# Redesigning a nanobody against an archaeal Lrp/AsnC regulator

Our target is an Lrp/AsnC family transcriptional regulator from a Nitrososphaeria archaeon.

Target sequence: MTVYAYILLRCRMGKLKDVISEVQKIENVKAAYPVTGRFDAVIEVEAEDIKKLSSLVIERIQVIEGVERTETLLSLG

Starting nanobody, numbered sequentially: DVQLVESGGGLVQPGGSLRLSCAASGDTSGIGLKGWYRQAPGKQRELVATISSDGSTKYADSVKGRFTISRDNAKNTVYLQMNSLRPEDTAVYYCNAQEFEGKILLGGYWGQGTLVTVSS

Co-folded model of the target and the binder:
Amino acid sequence: MTVYAYILLRCRMGKLKDVISEVQKIENVKAAYPVTGRFDAVIEVEAEDIKKLSSLVIERIQVIEGVERTETLLSLG
Amino acid sequence: DVQLVESGGGLVQPGGSLRLSCAASGDTSGIGLKGWYRQAPGKQRELVATISSDGSTKYADSVKGRFTISRDNAKNTVYLQMNSLRPEDTAVYYCNAQEFEGKILLGGYWGQGTLVTVSS
Repeated sequence: MTVYAYILLRCRMGKLKDVISEVQKIENVKAAYPVTGRFDAVIEVEAEDIKKLSSLVIERIQVIEGVERTETLLSLG
Repeated sequence: DVQLVESGGGLVQPGGSLRLSCAASGDTSGIGLKGWYRQAPGKQRELVATISSDGSTKYADSVKGRFTISRDNAKNTVYLQMNSLRPEDTAVYYCNAQEFEGKILLGGYWGQGTLVTVSS
């Protein structure tokens, strides 16, 4: 069952553009939007299940240079 | 909110030792300190060592036998004992934590990093 999520990213000063560029290379990333507020970007992602979603975030997104924090907003519908 | 603070980095000669600490503070309910990564200038961040909730450990091949990860659950702290340091261990060392509710990943956290320089 496909799951959809929004990943909120906080990035180090000056790294947002590079982080956006890197996340857009990931196949499961549907969109990446710079935003204002407590976070610097919102990343739309899809995955085959919740376990694969967690792996995507931990192994592909969080390791990008400049990412300081992520929060996962799992879509309920 | 959760904050991770790394400490213990510094300048050391080849063959020397350092002990890194990573303390988690704030609302640490559901937070699991996972381990240590490092990033050398011009290189990608790489895994160094992890420690699971059951205490089992994993190490990168490049540090196996020289580095030891440990955890103090009462202090919400993980440690990295680094022995027999080499110039290629020079990097900024980051600790990492993940927050889960059941099987759902709620968030991931990095510290600001602590610099380790191994040089003659």

Every structure and every shift in binding here is a prediction, not a measurement.

## Q98F + G107S

We begin in the binder's CDR3 loop. Q98 rests on the target's I58 and hydrogen-bonds to its Q62, while G107 only grazes target Q62, T70 and E71.

So what about Q98F + G107S? It helps predicted binding, and becomes the running best. F98 lies against I58 and Q62, and S107 hydrogen-bonds to E71. Binder Y37, N96 and W110 gain hydrogen bonds to Q62, though binder L105 loses its backbone bond to target T72. Either change could be responsible.

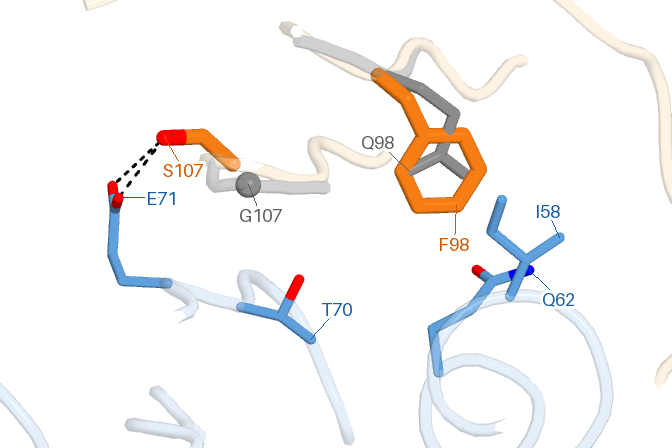
Q98F + G107S near target I58, Q62, T70 and E71, with old side chains gray, new ones orange and target residues blue. Throughout, dashed lines are the polar contacts of just the one model drawn; only those that persist from model to model count as bonds in the text.

## N96S + L105N

Also in CDR3, N96 hydrogen-bonds to target Q62, and L105 leans on the target helix at S54 and V57.

We try N96S + L105N, and modelled binding drops sharply. No reliable pose emerges. Serine may fall short of Q62, and asparagine may suit the helix less than greasy leucine does.

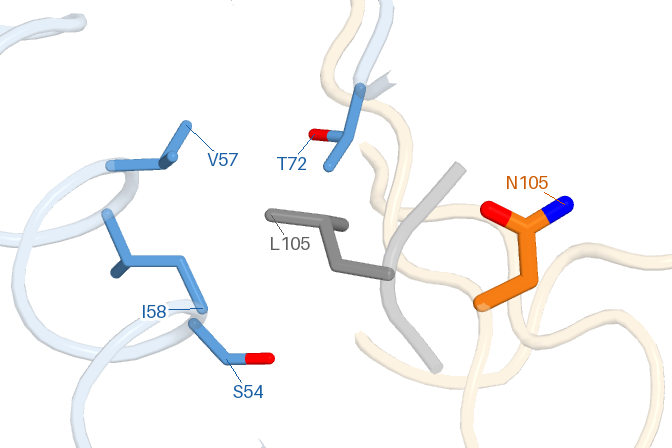
L105N, overlaid on the earlier design's pose, beside target S54, V57, I58 and T72.

## F98W + L105F

Now both binder residues facing that helix grow: F98, against target I58 and Q62, and L105, against S54 and V57.

This variant is expected to lose much of its affinity. W98 keeps the same partners. F105 meets S54 and I58 and bonds to T72 through its backbone, but leaves V57, and binder W110 loses a hydrogen bond to Q62. The bigger rings may simply fit poorly.

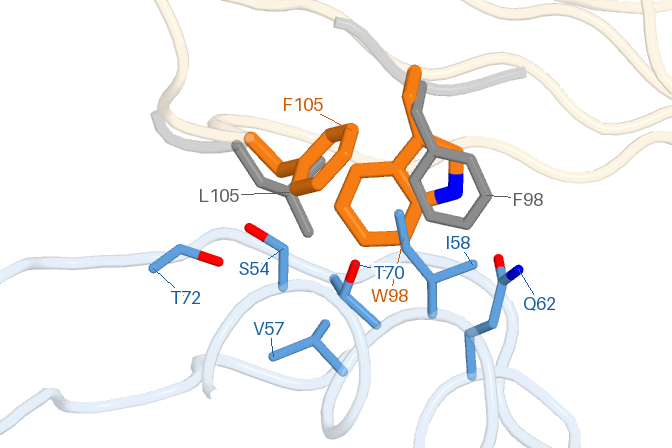
F98W + L105F with target S54, V57, I58, Q62, T70 and T72.

## I104R

The binder's I104, in CDR3, just brushes the target's I50 and L74.

With I104R, predicted affinity falls steeply, and the complex has no convincing arrangement. Those neighbors are hydrophobic, so they probably offer a charged side chain little in return for shedding water.

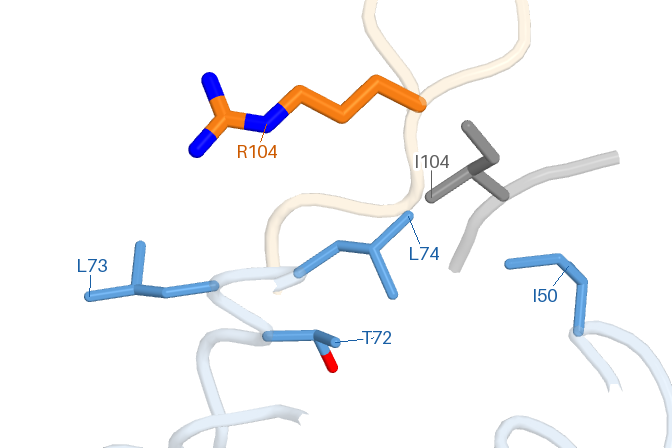
I104R, overlaid on the earlier design's pose, near target I50, T72, L73 and L74.

## K103R + L106F

Nearby, binder K103 lightly touches target I50 and S54, and binder L106 pairs backbone to backbone with the target strand at T72.

These two changes badly hurt predicted binding. The binder cannot be placed with confidence. A ring at 106 might disturb the strand pairing, but we cannot rule out the arginine.

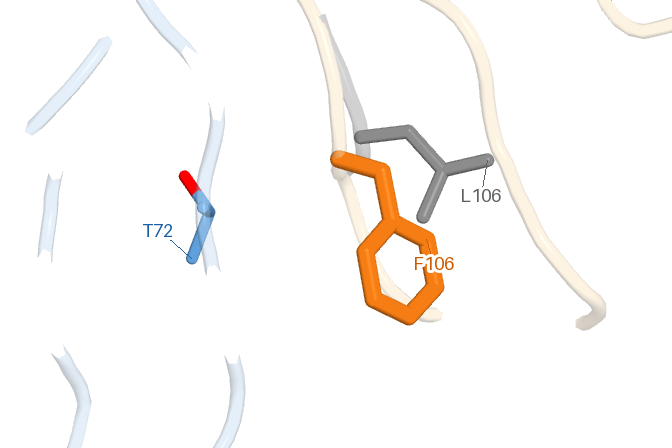
L106F beside target T72.

## N96W

Back to the binder's N96 and its hydrogen bond to target Q62.

We try N96W, and binding drops far, per the model. There is no dependable pose. Tryptophan likely gives up that bond and crowds a spot where several binder residues meet Q62.

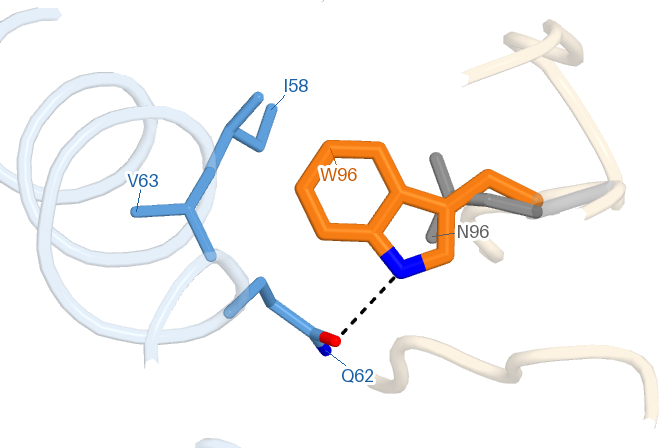
N96W near target I58, Q62 and V63.

## F98M + L106F

Binder F98 covers target I58 and Q62, while L106 holds target T72 through the backbone.

The F98M + L106F variant is predicted to lose a great deal of affinity. Again the pose is uncertain. Both variants carrying L106F fare this way, which casts suspicion on it, though neither isolates it.

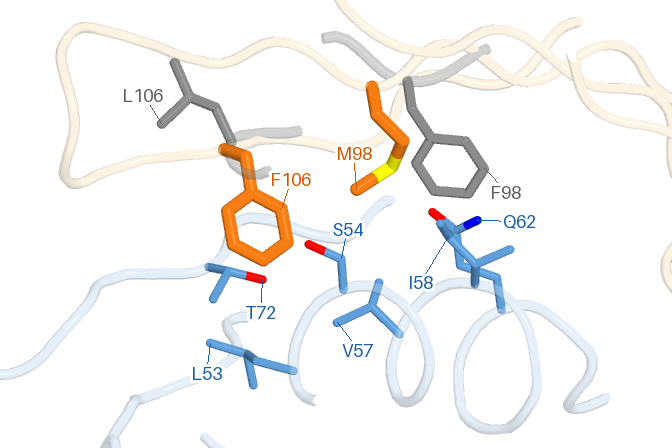
F98M + L106F with target L53, S54, V57, I58, Q62 and T72.

## L106Y + S107H

These binder neighbors run along the target strand, L106 pairing with T72 and S107 hydrogen-bonding to E71.

With L106Y + S107H, computed affinity plunges, and no trustworthy complex forms. Two adjacent rings may keep the backbones from lining up.

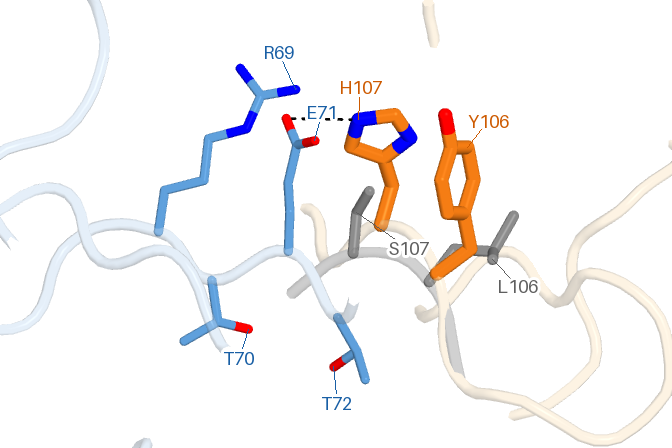
L106Y + S107H along target R69, T70, E71 and T72.

## F98R

Here the only change is to the binder's F98, which sits on target I58 and Q62.

Let's talk about F98R. It greatly hurts predicted binding, leaving no credible pose. Arginine can make hydrogen bonds, but its length and charge probably sit badly against the hydrophobic I58.

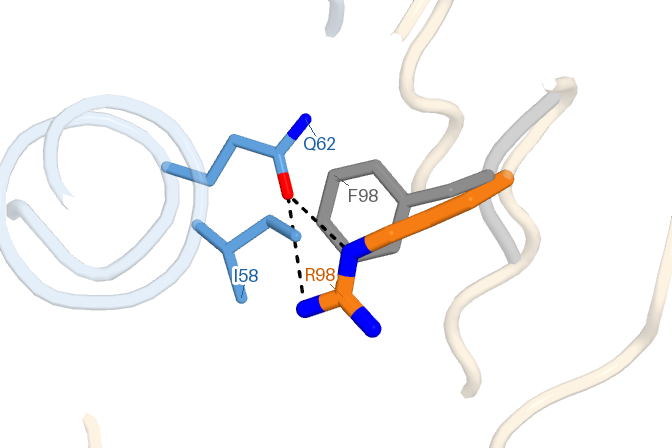
F98R beside target I58 and Q62.

## K103D + I104L

Both binder residues make only glancing contact: K103 with target I50 and S54, and I104 with target I50 and L74.

We try K103D + I104L, and modelled binding rises, giving us a new running best. D103 lies against target K51 and makes a backbone hydrogen bond to S54, while L104 settles onto I50 and L74. Elsewhere, binder Q39 meets target E65, binder R45 bonds to the backbone of target V67, and binder F100 reaches target I58.

Replacing a positive charge with a negative one beside K51 plausibly helps, as might leucine's different branching.

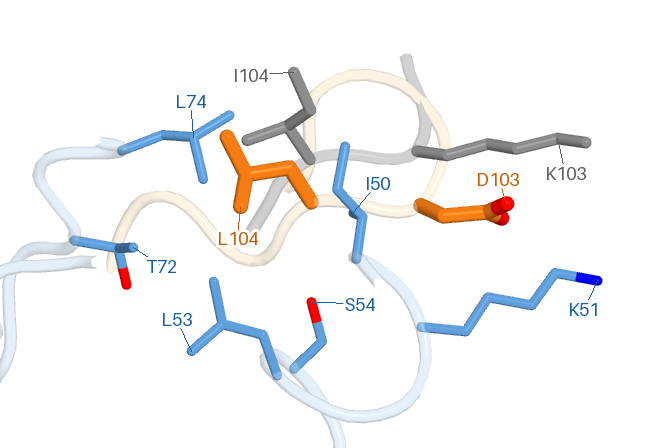
K103D + I104L with target I50, K51, L53, S54, T72 and L74.

## L105S + G108H

In this running best, binder L105 nestles against target S54, V57 and I58, with backbone bonds to S54 and T72. Binder G108, in CDR3, pairs with the backbone of target T70.

This variant is expected to shed much of its affinity. Its placement is unresolved. Serine removes most of a hydrophobic anchor, and histidine adds bulk where the backbones meet, so either could do the damage.

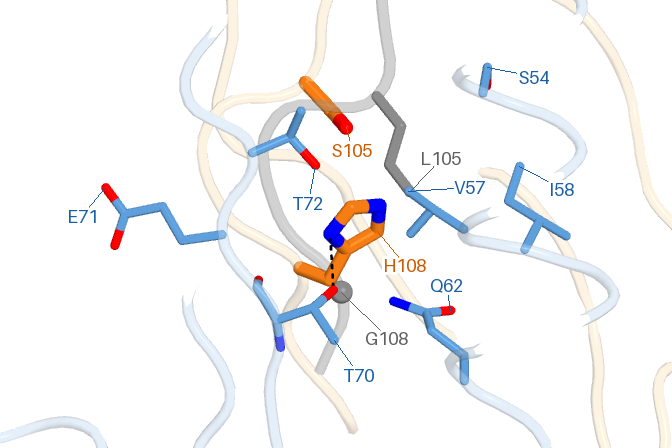
L105S + G108H with target S54, V57, I58, Q62, T70, E71 and T72.

## F98I + S107A

We return to binder F98, on target I58 and Q62, and binder S107, bonded to target E71.

With F98I + S107A, predicted affinity stays about where it was, so we keep the running best. I98 only skims Q62, and A107 skims T70 and E71. Binder R45 and W110 each lose a hydrogen bond. The contacts don't explain the tie, but apparently neither the ring nor the hydroxyl is indispensable.

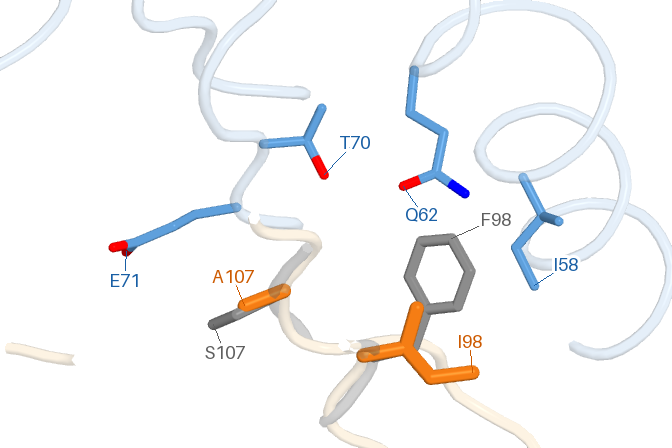
F98I + S107A near target I58, Q62, T70 and E71.

## D103W

The binder's D103 rests on target K51 and makes a backbone bond to target S54.

What about D103W? It hurts predicted binding. Tryptophan keeps both contacts, so they don't account for the loss. Removing the negative charge beside K51 is a reasonable guess.

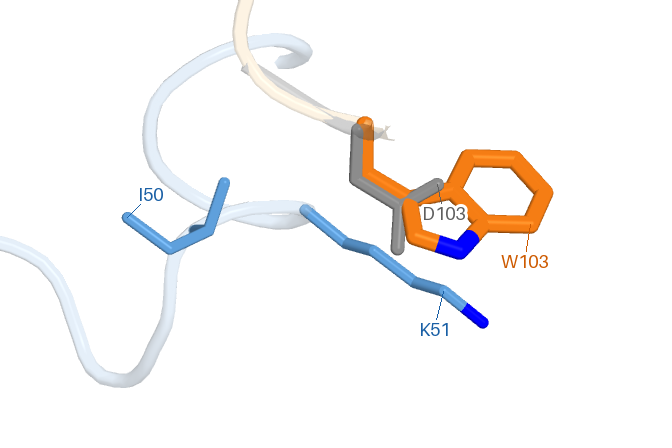
D103W beside target I50 and K51.

## S107Y + G108D

Along the strand, binder S107 bonds to target E71, and binder G108 pairs with target T70.

We try S107Y + G108D, and modelled binding drops heavily, without a well-defined pose. Larger side chains may obstruct the pairing, and aspartate brings a negative charge toward the target's E68 and E71.

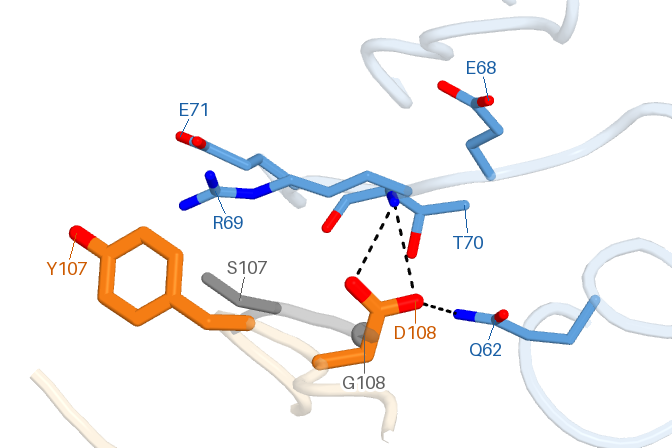
S107Y + G108D with target Q62, E68, R69, T70 and E71.

## F98N

Binder F98 still lies against the target's I58 and Q62.

The F98N variant is predicted to gain affinity, and becomes the running best. N98 keeps touching I58 and hydrogen-bonds to Q62, as the original glutamine did. The gain comes even though binder Q39 leaves target E65 and binder R45 and W110 each lose a hydrogen bond. A compact, neutral amide seems to serve both target neighbors well.

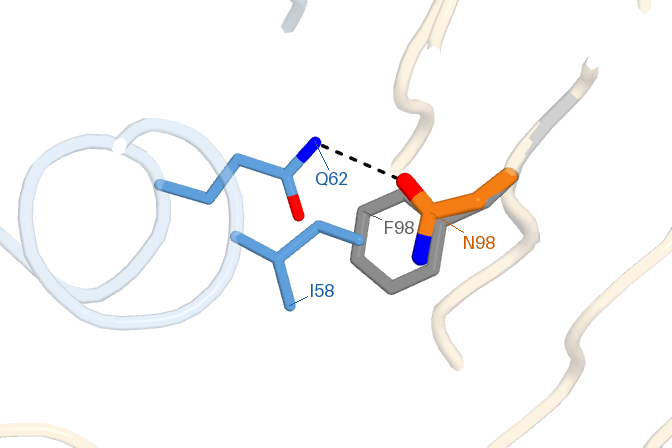
F98N beside target I58 and Q62.

## F100S + L104A

In CDR3, F100 now only grazes target S54 and I58, while L104 sits on target I50 and L74.

With F100S + L104A, computed affinity falls a long way. S100 has no consistent target contact, and A104 merely brushes I50 and S54, although binder Q39 regains target E65. Lost hydrophobic surface is the likely cause, at either position or both.

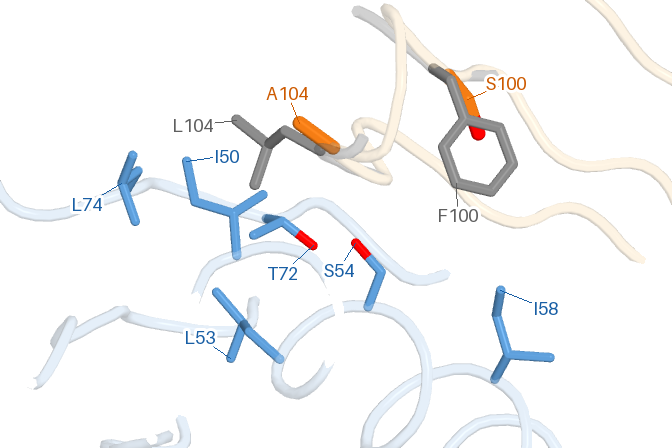
F100S + L104A with target I50, L53, S54, I58, T72 and L74.

## What this target wants from a binder

The best design overall differs from the start by Q98N + K103D + I104L + G107S. It is predicted to bind far better, with a confidently modelled interface.

Final sequence: DVQLVESGGGLVQPGGSLRLSCAASGDTSGIGLKGWYRQAPGKQRELVATISSDGSTKYADSVKGRFTISRDNAKNTVYLQMNSLRPEDTAVYYCNANEFEGDLLLSGYWGQGTLVTVSS

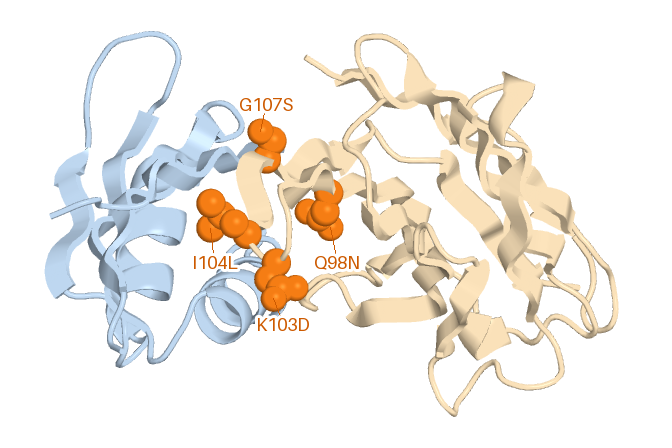
The final complex, with the target pale blue, the binder pale orange and side chains that differ from the start as orange spheres.

The predictions favor a binder that pairs its backbone with the target strand, through L106 to T72, G108 to T70 and framework W110 to E68. Keep leucine at 106, serine or perhaps alanine at 107, and glycine at 108. Binder Y109 and D1 also hold target R69, by packing and a salt bridge.

On the helix side, they favor leucines at binder 104 and 105, covering target I50, L74, V57 and I58, with F100 retained. Target Q62 prefers asparagines at binder 96 and 98, and target K51 an aspartate at binder 103.

They disfavor arginine at 98 or 104, and tryptophan at 96 or 103. With less certainty, since those changes come in pairs, they also argue against rings at 105 through 108 and against small or polar replacements for the two helix-facing leucines.